Designing a nanobody against human grifin

The target is human grifin (GRIFIN): MAVQSKAFCAGGLAPGWKLLVQGHADSGEDRFETNFLLETGDIAFHIKPRFSSATVVGNAFQYGRWGPEQVSSIFPLAPGEPFEIEVSWDAEHFHVYAPEHKVLQFPCRQRPLGATTRVRVLSDHCLAQVELAKRGLSWGDRGY

The starting nanobody is: QVQLVESGGALVQPGGSLRLSCAASGFTFSSYAMRWYRQAPGKEREWVAYISDSGSSTSYEDSVKGRFTISRDDARNTVYLQMNSLKPEDTAVYYCTTEGFYDSGGFDYWGQGTQVTVSS

Backbone model:
């Protein structure tokens, strides 16, 4: 079984917060994914790097079905090096950043965001760490 | 090595009841959510029911709400599907699955399935 990390967001996702995901892939074959989950088992936002194609994939899982994938070719990750991914959100989108890169902007397919109460990170080898953190500025969906 | 084994499928008349079981091994069962899917001949697998890792949260596909109940027994590493008021359209092979990576066109871990047939 893959290594999993979980974080709980009581009251659901709220504006003004972000998720920091830190990980380390030993090789380009290691799998890593982050899932924003509802109590129903739906996934409001699924995000994973595909090392084989050097892409980052976003999707949602609703009523037992995956929607269409959104794929970004902005892939600022390297096997054998630590990485950090930041996910923030507003009422309309999830926003994914890596240091010095905007990776993906994914439209919210499920409303309200407050129904999303859990985050689950999976990795093959490396323990992926998750942290909910307050964004630095009081405005802007990209703020620190 | 993850194993999932479904059982309890049978031939029943419309209005009848069945209880399906899924025995799990090879992982920490209590740490993972479980789902039931079904596949009728010539159709894609469709989701039926969900139960969270703690068992505190359940959800169902609309056509089975009020008729089917998912439950889990973590001491026995088993998830159940109680099916009441069965209809001919419930005829399918029923599969359980657990959460893993969502690569390879879906969940990584499936059982072999158990056949449920509802006929007049």
């Amino acid at each position: 079984m893959a290594v999993q990390s979980k974080a709980f967001c009581a009251g659901g996702l709220a504006p003004g917060w972000k998720l920091l995901v830190q990980g380390h892939a030993d090789s380009g074959e290691d799998r890593f994914e982050t899932n924003f989950l509802l109590e129903t088992g739906d996934i409001a936002f699924h995000i994973k790097p595909r090392f084989s194609s050097a892409t980052v994939v976003g999707n949602a899982f609703q009523y037992g079905r995956w929607g269409p994938e959104q794929v970004s070719s902005i892939f600022p990750l390297a096997p054998g090096e630590p990485f950090e991914i930041e996910v923030s959100w507003d009422a309309e989108h999830f926003h994914v950043y890596a240091p010095e890169h905007k990776v993906l902007q994914f439209p919210c397919r499920q409303r309200p965001l407050g129904a999303t109460t859990r985050v689950r990170v999976l990795s093959d080898h490396c323990l992926a760490q998750v942290e909910l953190a307050k964004r630095g500025l009081s405005w802007g969906d990209r703020g620190y | 090595q993850v194993q999932l084994v479904e059982s309890g499928g049978a031939l029943v008349q419309p209005g009848g009841s069945l209880r399906l079981s899924c025995a799990a091994s090879g992982f920490t069962f209590s740490s993972y959510a479980m789902r039931w899917y079904r596949q009728a001949p010539g159709k894609e697998r469709e989701w039926v029911a969900y139960i969270s890792d703690s068992g505190s949260s359940t959800s169902y596909e609309d056509s089975v709400k009020g008729r089917f109940t998912i439950s889990r027994d973590d001491a026995r590493n088993t998830v159940y599907l109680q099916m009441n008021s069965l209809k001919p359209e419930d005829t399918a092979v029923y599969y359980c699955t657990t959460e893993g990576f969502y690569d390879s066109g879906g969940f990584d871990y499936w059982g072999q399935g158990t056949q449920v047939t509802v006929s007049s």

The site spans several grifin strands and their adjoining loops, mixing hydrophobic side chains (I43, F61, W66, L122) with basic ones (K6, R31, K48, R118, R120) and acidic ones (E33, E69). Numbering runs sequentially along each chain, without an antibody scheme. All structures and outcomes here are computed, and none has been confirmed by experiment. Substitutions are always in the nanobody, and each candidate is built on and compared with the working design, the best one so far.

1. Problem: What do T97A and F101W do in CDR3? Solution: Predicted affinity is about the same, so neither is kept. F101 lies against grifin's A2, R31, E33 and L122, and the larger tryptophan also reaches its F32, S123 and D124. Binder position 97 has no lasting contact either way. In this pairing, wider coverage brings no clear gain.

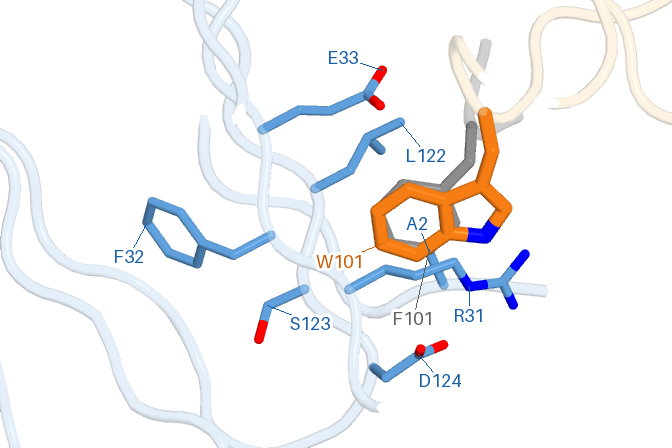
F101W is shown by grifin's R31, E33 and L122, with the old side chain gray, the new one orange and target residues blue. Throughout, dashed lines are the polar contacts of just the one model drawn; a bond that most other predictions lack is treated as absent in the text.

2. Problem: What if F101W is paired with S104K? Solution: Predicted binding is weaker, and the working design stands. The tryptophan spreads as before, while K104 only grazes grifin's W66, where serine had no steady partner. The nanobody shifts, and its R35 loses a hydrogen bond to the target's G41 backbone and approaches the target's R118. Repulsion between these arginines may contribute.

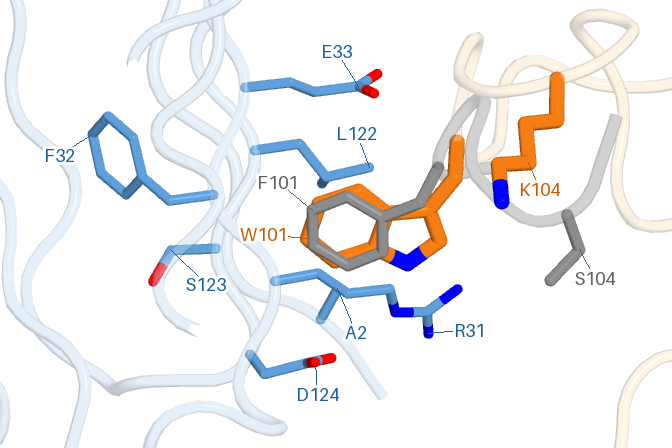
F101W and S104K are shown with grifin's R31, E33, L122 and D124.

3. Problem: How do Y32W, E99M, F101W, S104R and Y109S fare together? Solution: Predicted affinity rises, and this becomes the working design. In CDR1, W32 keeps the contact with grifin's Q4 and trades its M1 for L122. Binder position 99 gives up a salt bridge to target R120 to pack against target F61 and W66, aromatic partners that suit a flexible, nonpolar methionine. W101 again covers more surface, R104 sits near grifin's like-charged R31, and S109 lets go of its M1. Better hydrophobic packing is a plausible cause, though no substitution is isolated.

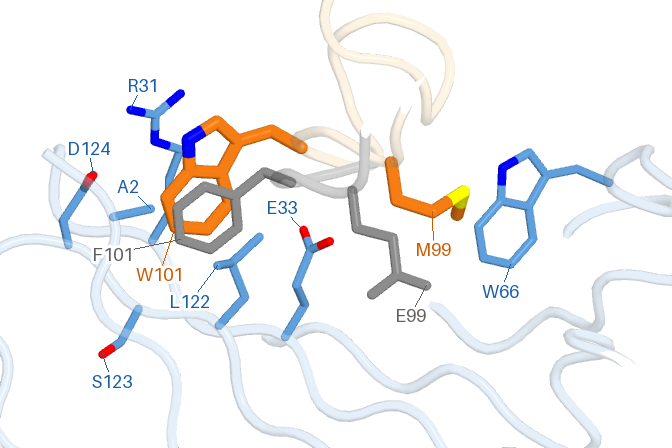
F101W and E99M are shown with grifin's R31, E33, W66 and L122.

4. Problem: What comes of W32Y, A33D, T97A, R104T and S109V? Solution: Predicted affinity is slightly higher, and all five carry forward. D33 forms a salt bridge with grifin's R118 where alanine had no partner, and T104 removes the positive charge beside its R31. Y32 exchanges the target's Q4 and L122 for M1, while binder positions 97 and 109 still make no stable contact. Improved charge matching may explain the small gain.

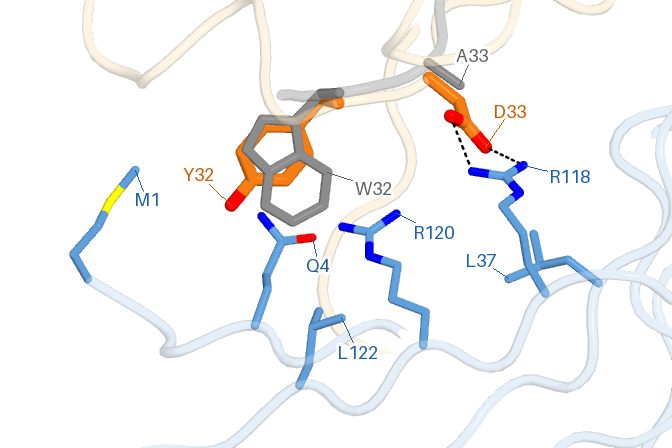
W32Y and A33D are shown with grifin's M1, Q4, R118 and L122.

5. Problem: What is the effect of S59Y with V109Y? Solution: The candidate is expected to be a weaker binder and is set aside. In CDR2, S59 hydrogen-bonds to the backbone of grifin's T40; tyrosine still touches that residue but loses the bond. The binder's D53 also loses its salt bridge to target K6. These losses may outweigh the new contact between Y109 and grifin's M1.

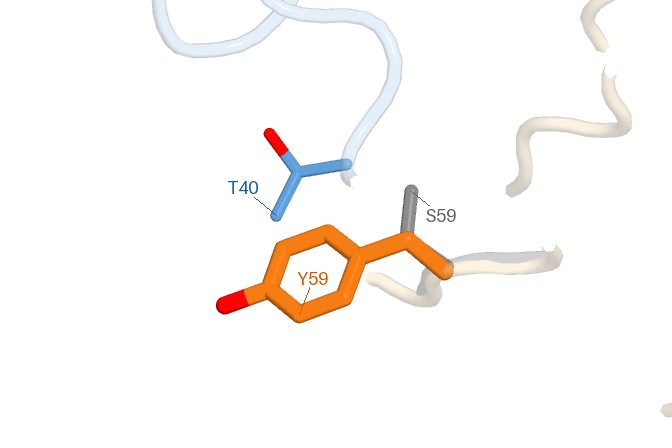
S59Y is shown beside grifin's T40.

6. Problem: What happens when D108Q accompanies V109Y? Solution: Predicted affinity hardly moves, and neither is adopted. Q108 rests against grifin's F61, where aspartate had no regular contact, and Y109 finds no partner. Elsewhere, the binder's T104 gains a hydrogen bond to target R31 while its D53 loses a salt bridge to target R118, so gains and losses may cancel.

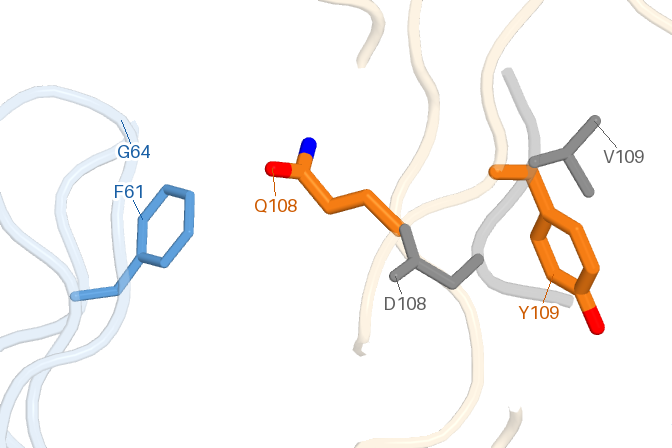
D108Q and V109Y are shown with grifin's F61 and G64.

7. Problem: How does F107M with V109Y compare? Solution: Predicted binding is essentially unchanged, so the working design stays. M107 reaches grifin's F61, which F107 does not hold in the working design, and Y109 again sits free. The binder's Y32 adds a hydrogen bond to target Q4. As in the previous candidate, extra contact with F61 yields no evident benefit.

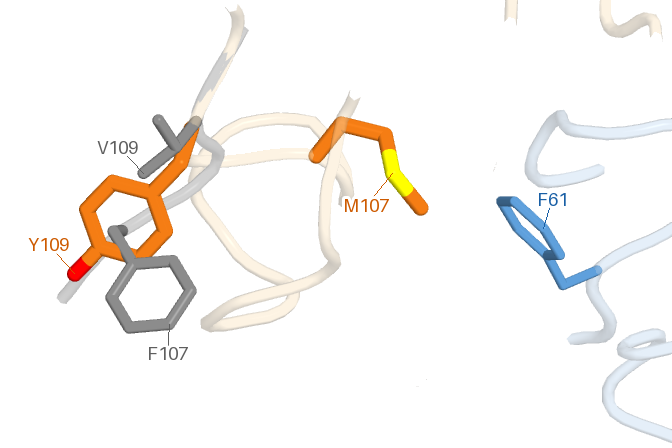
F107M and V109Y are shown with grifin's F61, with the old binder laid onto the new pose.

8. Problem: What about S59N with V109Y? Solution: Predicted affinity holds level, and the pair is not kept. Asparagine preserves serine's packing and backbone hydrogen bond at grifin's T40, and Y109 touches its M1. This differs from candidate 5 only at binder position 59, suggesting that a small polar side chain able to keep the bond suits the spot better than a bulky ring.

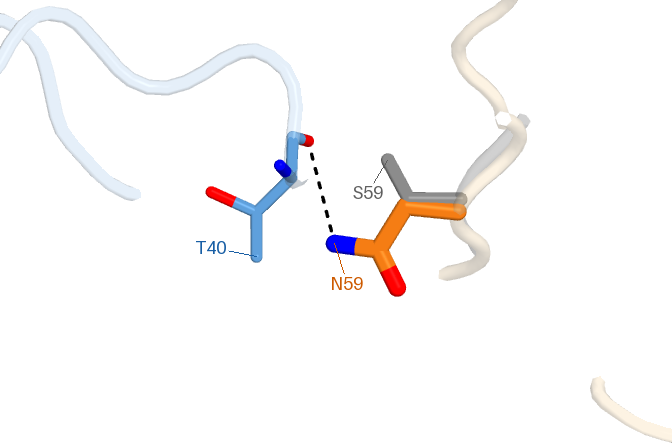
S59N is shown beside grifin's T40.

9. Problem: Where do T98K, T104R and F107M lead? Solution: Predicted binding is about as strong as before, and the working design is retained. Neither threonine nor lysine at binder position 98 engages the target. R104 brings a positive charge back beside grifin's R31. M107 picks up target F61, but M99 loses target I43, perhaps amounting to an even trade.

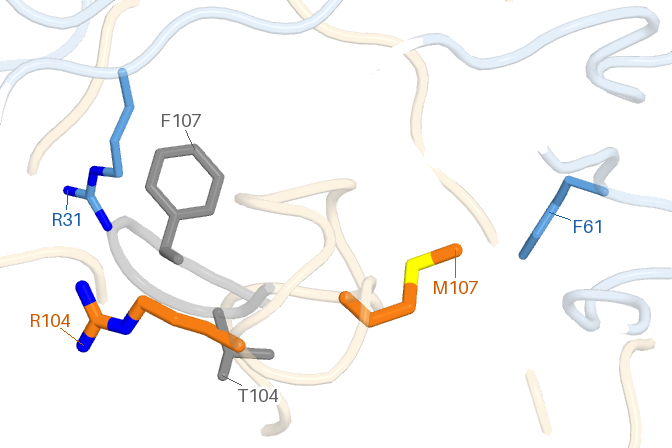
F107M and T104R are shown with grifin's R31 and F61, with the old binder laid onto the new pose.

10. Problem: What do Y32W, S54E, T98K, T104R and V109H do as a set? Solution: Predicted affinity rises slightly, making this the working design. W32 leaves grifin's M1 to lie against its Q4 and L122, and the binder's F107 regains target F61. E54 only brushes target F8, R104 again neighbors target R31, and K98 and H109 have no steady partners. The tryptophan's broad ring is a possible contributor, but candidate 4 improved while removing it, so the credit stays with the set.

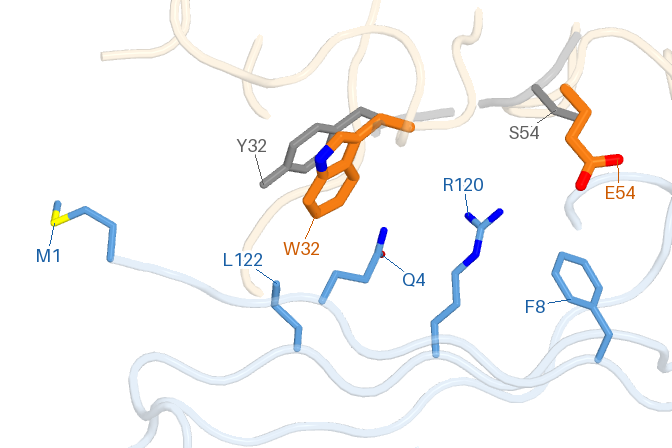
Y32W and S54E are shown with grifin's M1, Q4, F8 and L122.

11. Problem: What follows from W32H, G100F and Y102M? Solution: Predicted affinity falls sharply, and all three are discarded. Y102 nestles among grifin's H46, K48, V57 and W66 and hydrogen-bonds to its N59 and E69. Methionine keeps the backbone bond to target E33 and touches target N35, I43 and W66, but has neither ring nor hydroxyl to sustain that network. H32 loses target Q4 and L122, which F100 now contacts in place of a barely engaged glycine, and the binder's S31 loses its backbone bonds to target Q4 and K6. Losing the tyrosine probably matters, though its share cannot be separated.

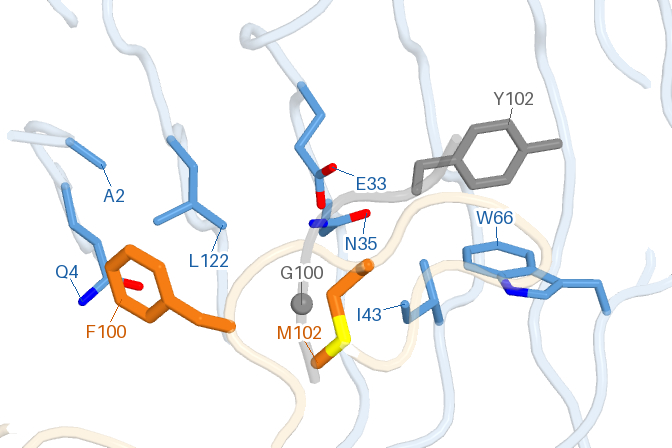
Y102M and G100F are shown with grifin's Q4, E33, I43, W66 and L122, with the old binder laid onto the new pose.

12. Problem: What does H109S do alone? Solution: Predicted affinity is much the same, and H109 stays. Neither side chain makes a lasting contact with grifin. The binder's S57 loses a hydrogen bond to target E39 and its D103 loses a salt bridge to target K48, apparently at little cost.

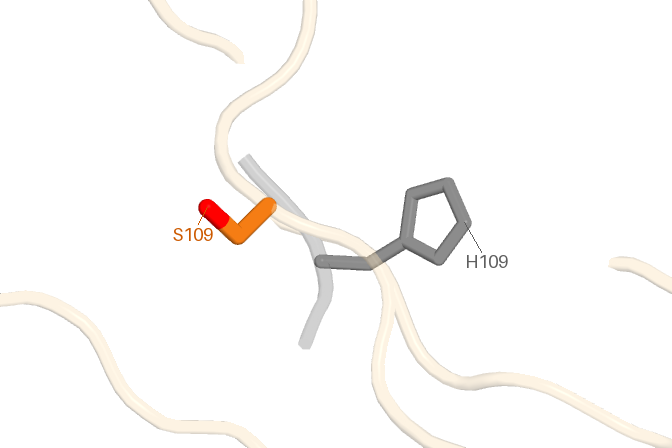
H109S is shown with no target residue close enough to draw.

13. Problem: And if M99Y joins H109S? Solution: Predicted affinity is lower, so the pair is dropped. Because H109S alone is neutral, M99Y is the likely cause. Methionine lies against grifin's I43 and F61; tyrosine keeps I43, loses F61, reaches the target's W66 and L122, and hydrogen-bonds to its E33 and N35. The added contacts do not explain the decline, though a rigid, polar-tipped ring may fit less comfortably here.

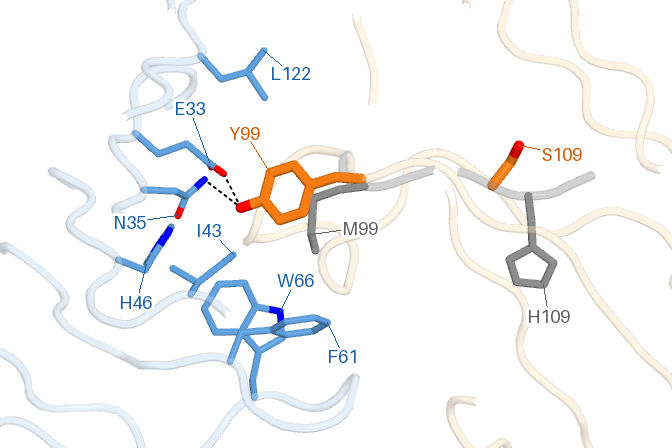
M99Y and H109S are shown with grifin's E33, N35, I43, F61 and W66.

14. Problem: How does W101I fare by itself? Solution: The result is expected to be a weaker binder, and W101 remains. Isoleucine holds grifin's A2 and R31 but gives up its E33, L122, S123 and D124. The binder's neighboring Y102 also loses packing against target K48 and N59. The smaller, branched side chain seems unable to span this surface.

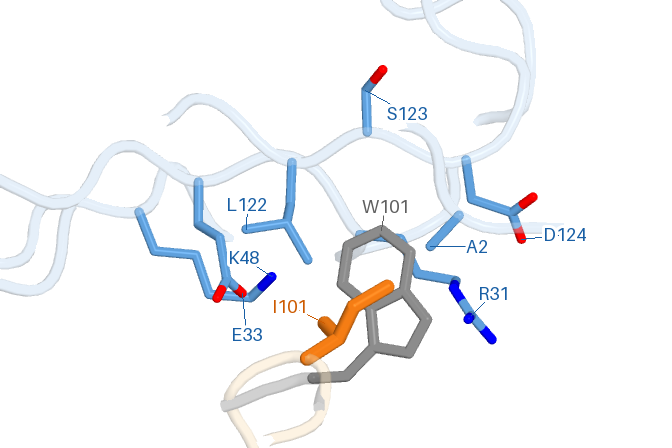
W101I is shown with grifin's A2, R31, E33, L122, S123 and D124.

The best design overall is candidate 10, whose predicted affinity is far higher than the starting nanobody's and whose interface is modelled with confidence. It carries Y32W, A33D, S54E, T97A, T98K, E99M, F101W, S104R and Y109H.

Its sequence is: QVQLVESGGALVQPGGSLRLSCAASGFTFSSWDMRWYRQAPGKEREWVAYISDEGSSTSYEDSVKGRFTISRDDARNTVYLQMNSLKPEDTAVYYCAKMGWYDRGGFDHWGQGTQVTVSS

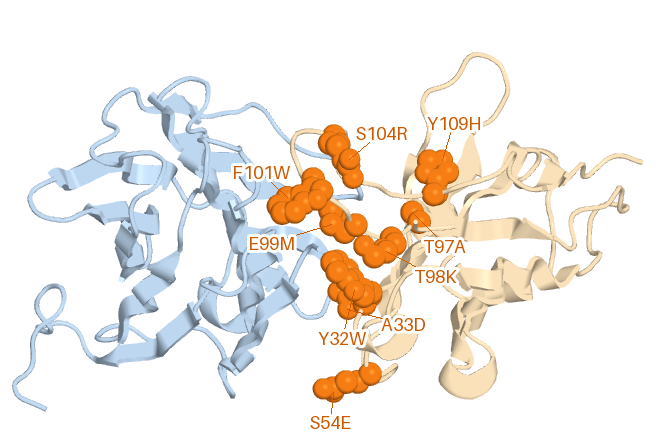
The final complex is shown with grifin pale blue, the nanobody pale orange and side chains that differ from the start as orange spheres.

The predictions favor a binder whose CDR3 carries the interface with a flexible, nonpolar methionine at 99, a broad aromatic at 101 and a tyrosine at 102 that both packs and hydrogen-bonds. Tryptophan at 101 beats isoleucine, although its advantage over phenylalanine is not established. Around this core, the favored design has W32 against grifin's Q4 and L122, aspartates at 33 and 53 facing the target's basic K6, R118 and R120, and a small hydrogen-bonding residue at 59 beside target T40. Support for the binder's W32, D33 and Y102 comes only from grouped substitutions.

Binder positions 107 to 109 appear tolerant of the changes tried. The predictions argue against tyrosine at 59 or 99, isoleucine at 101, the pairing of S104K with F101W in the starting design, and the combination of W32H, G100F and Y102M. Extra contacts alone do not ensure stronger predicted binding to grifin.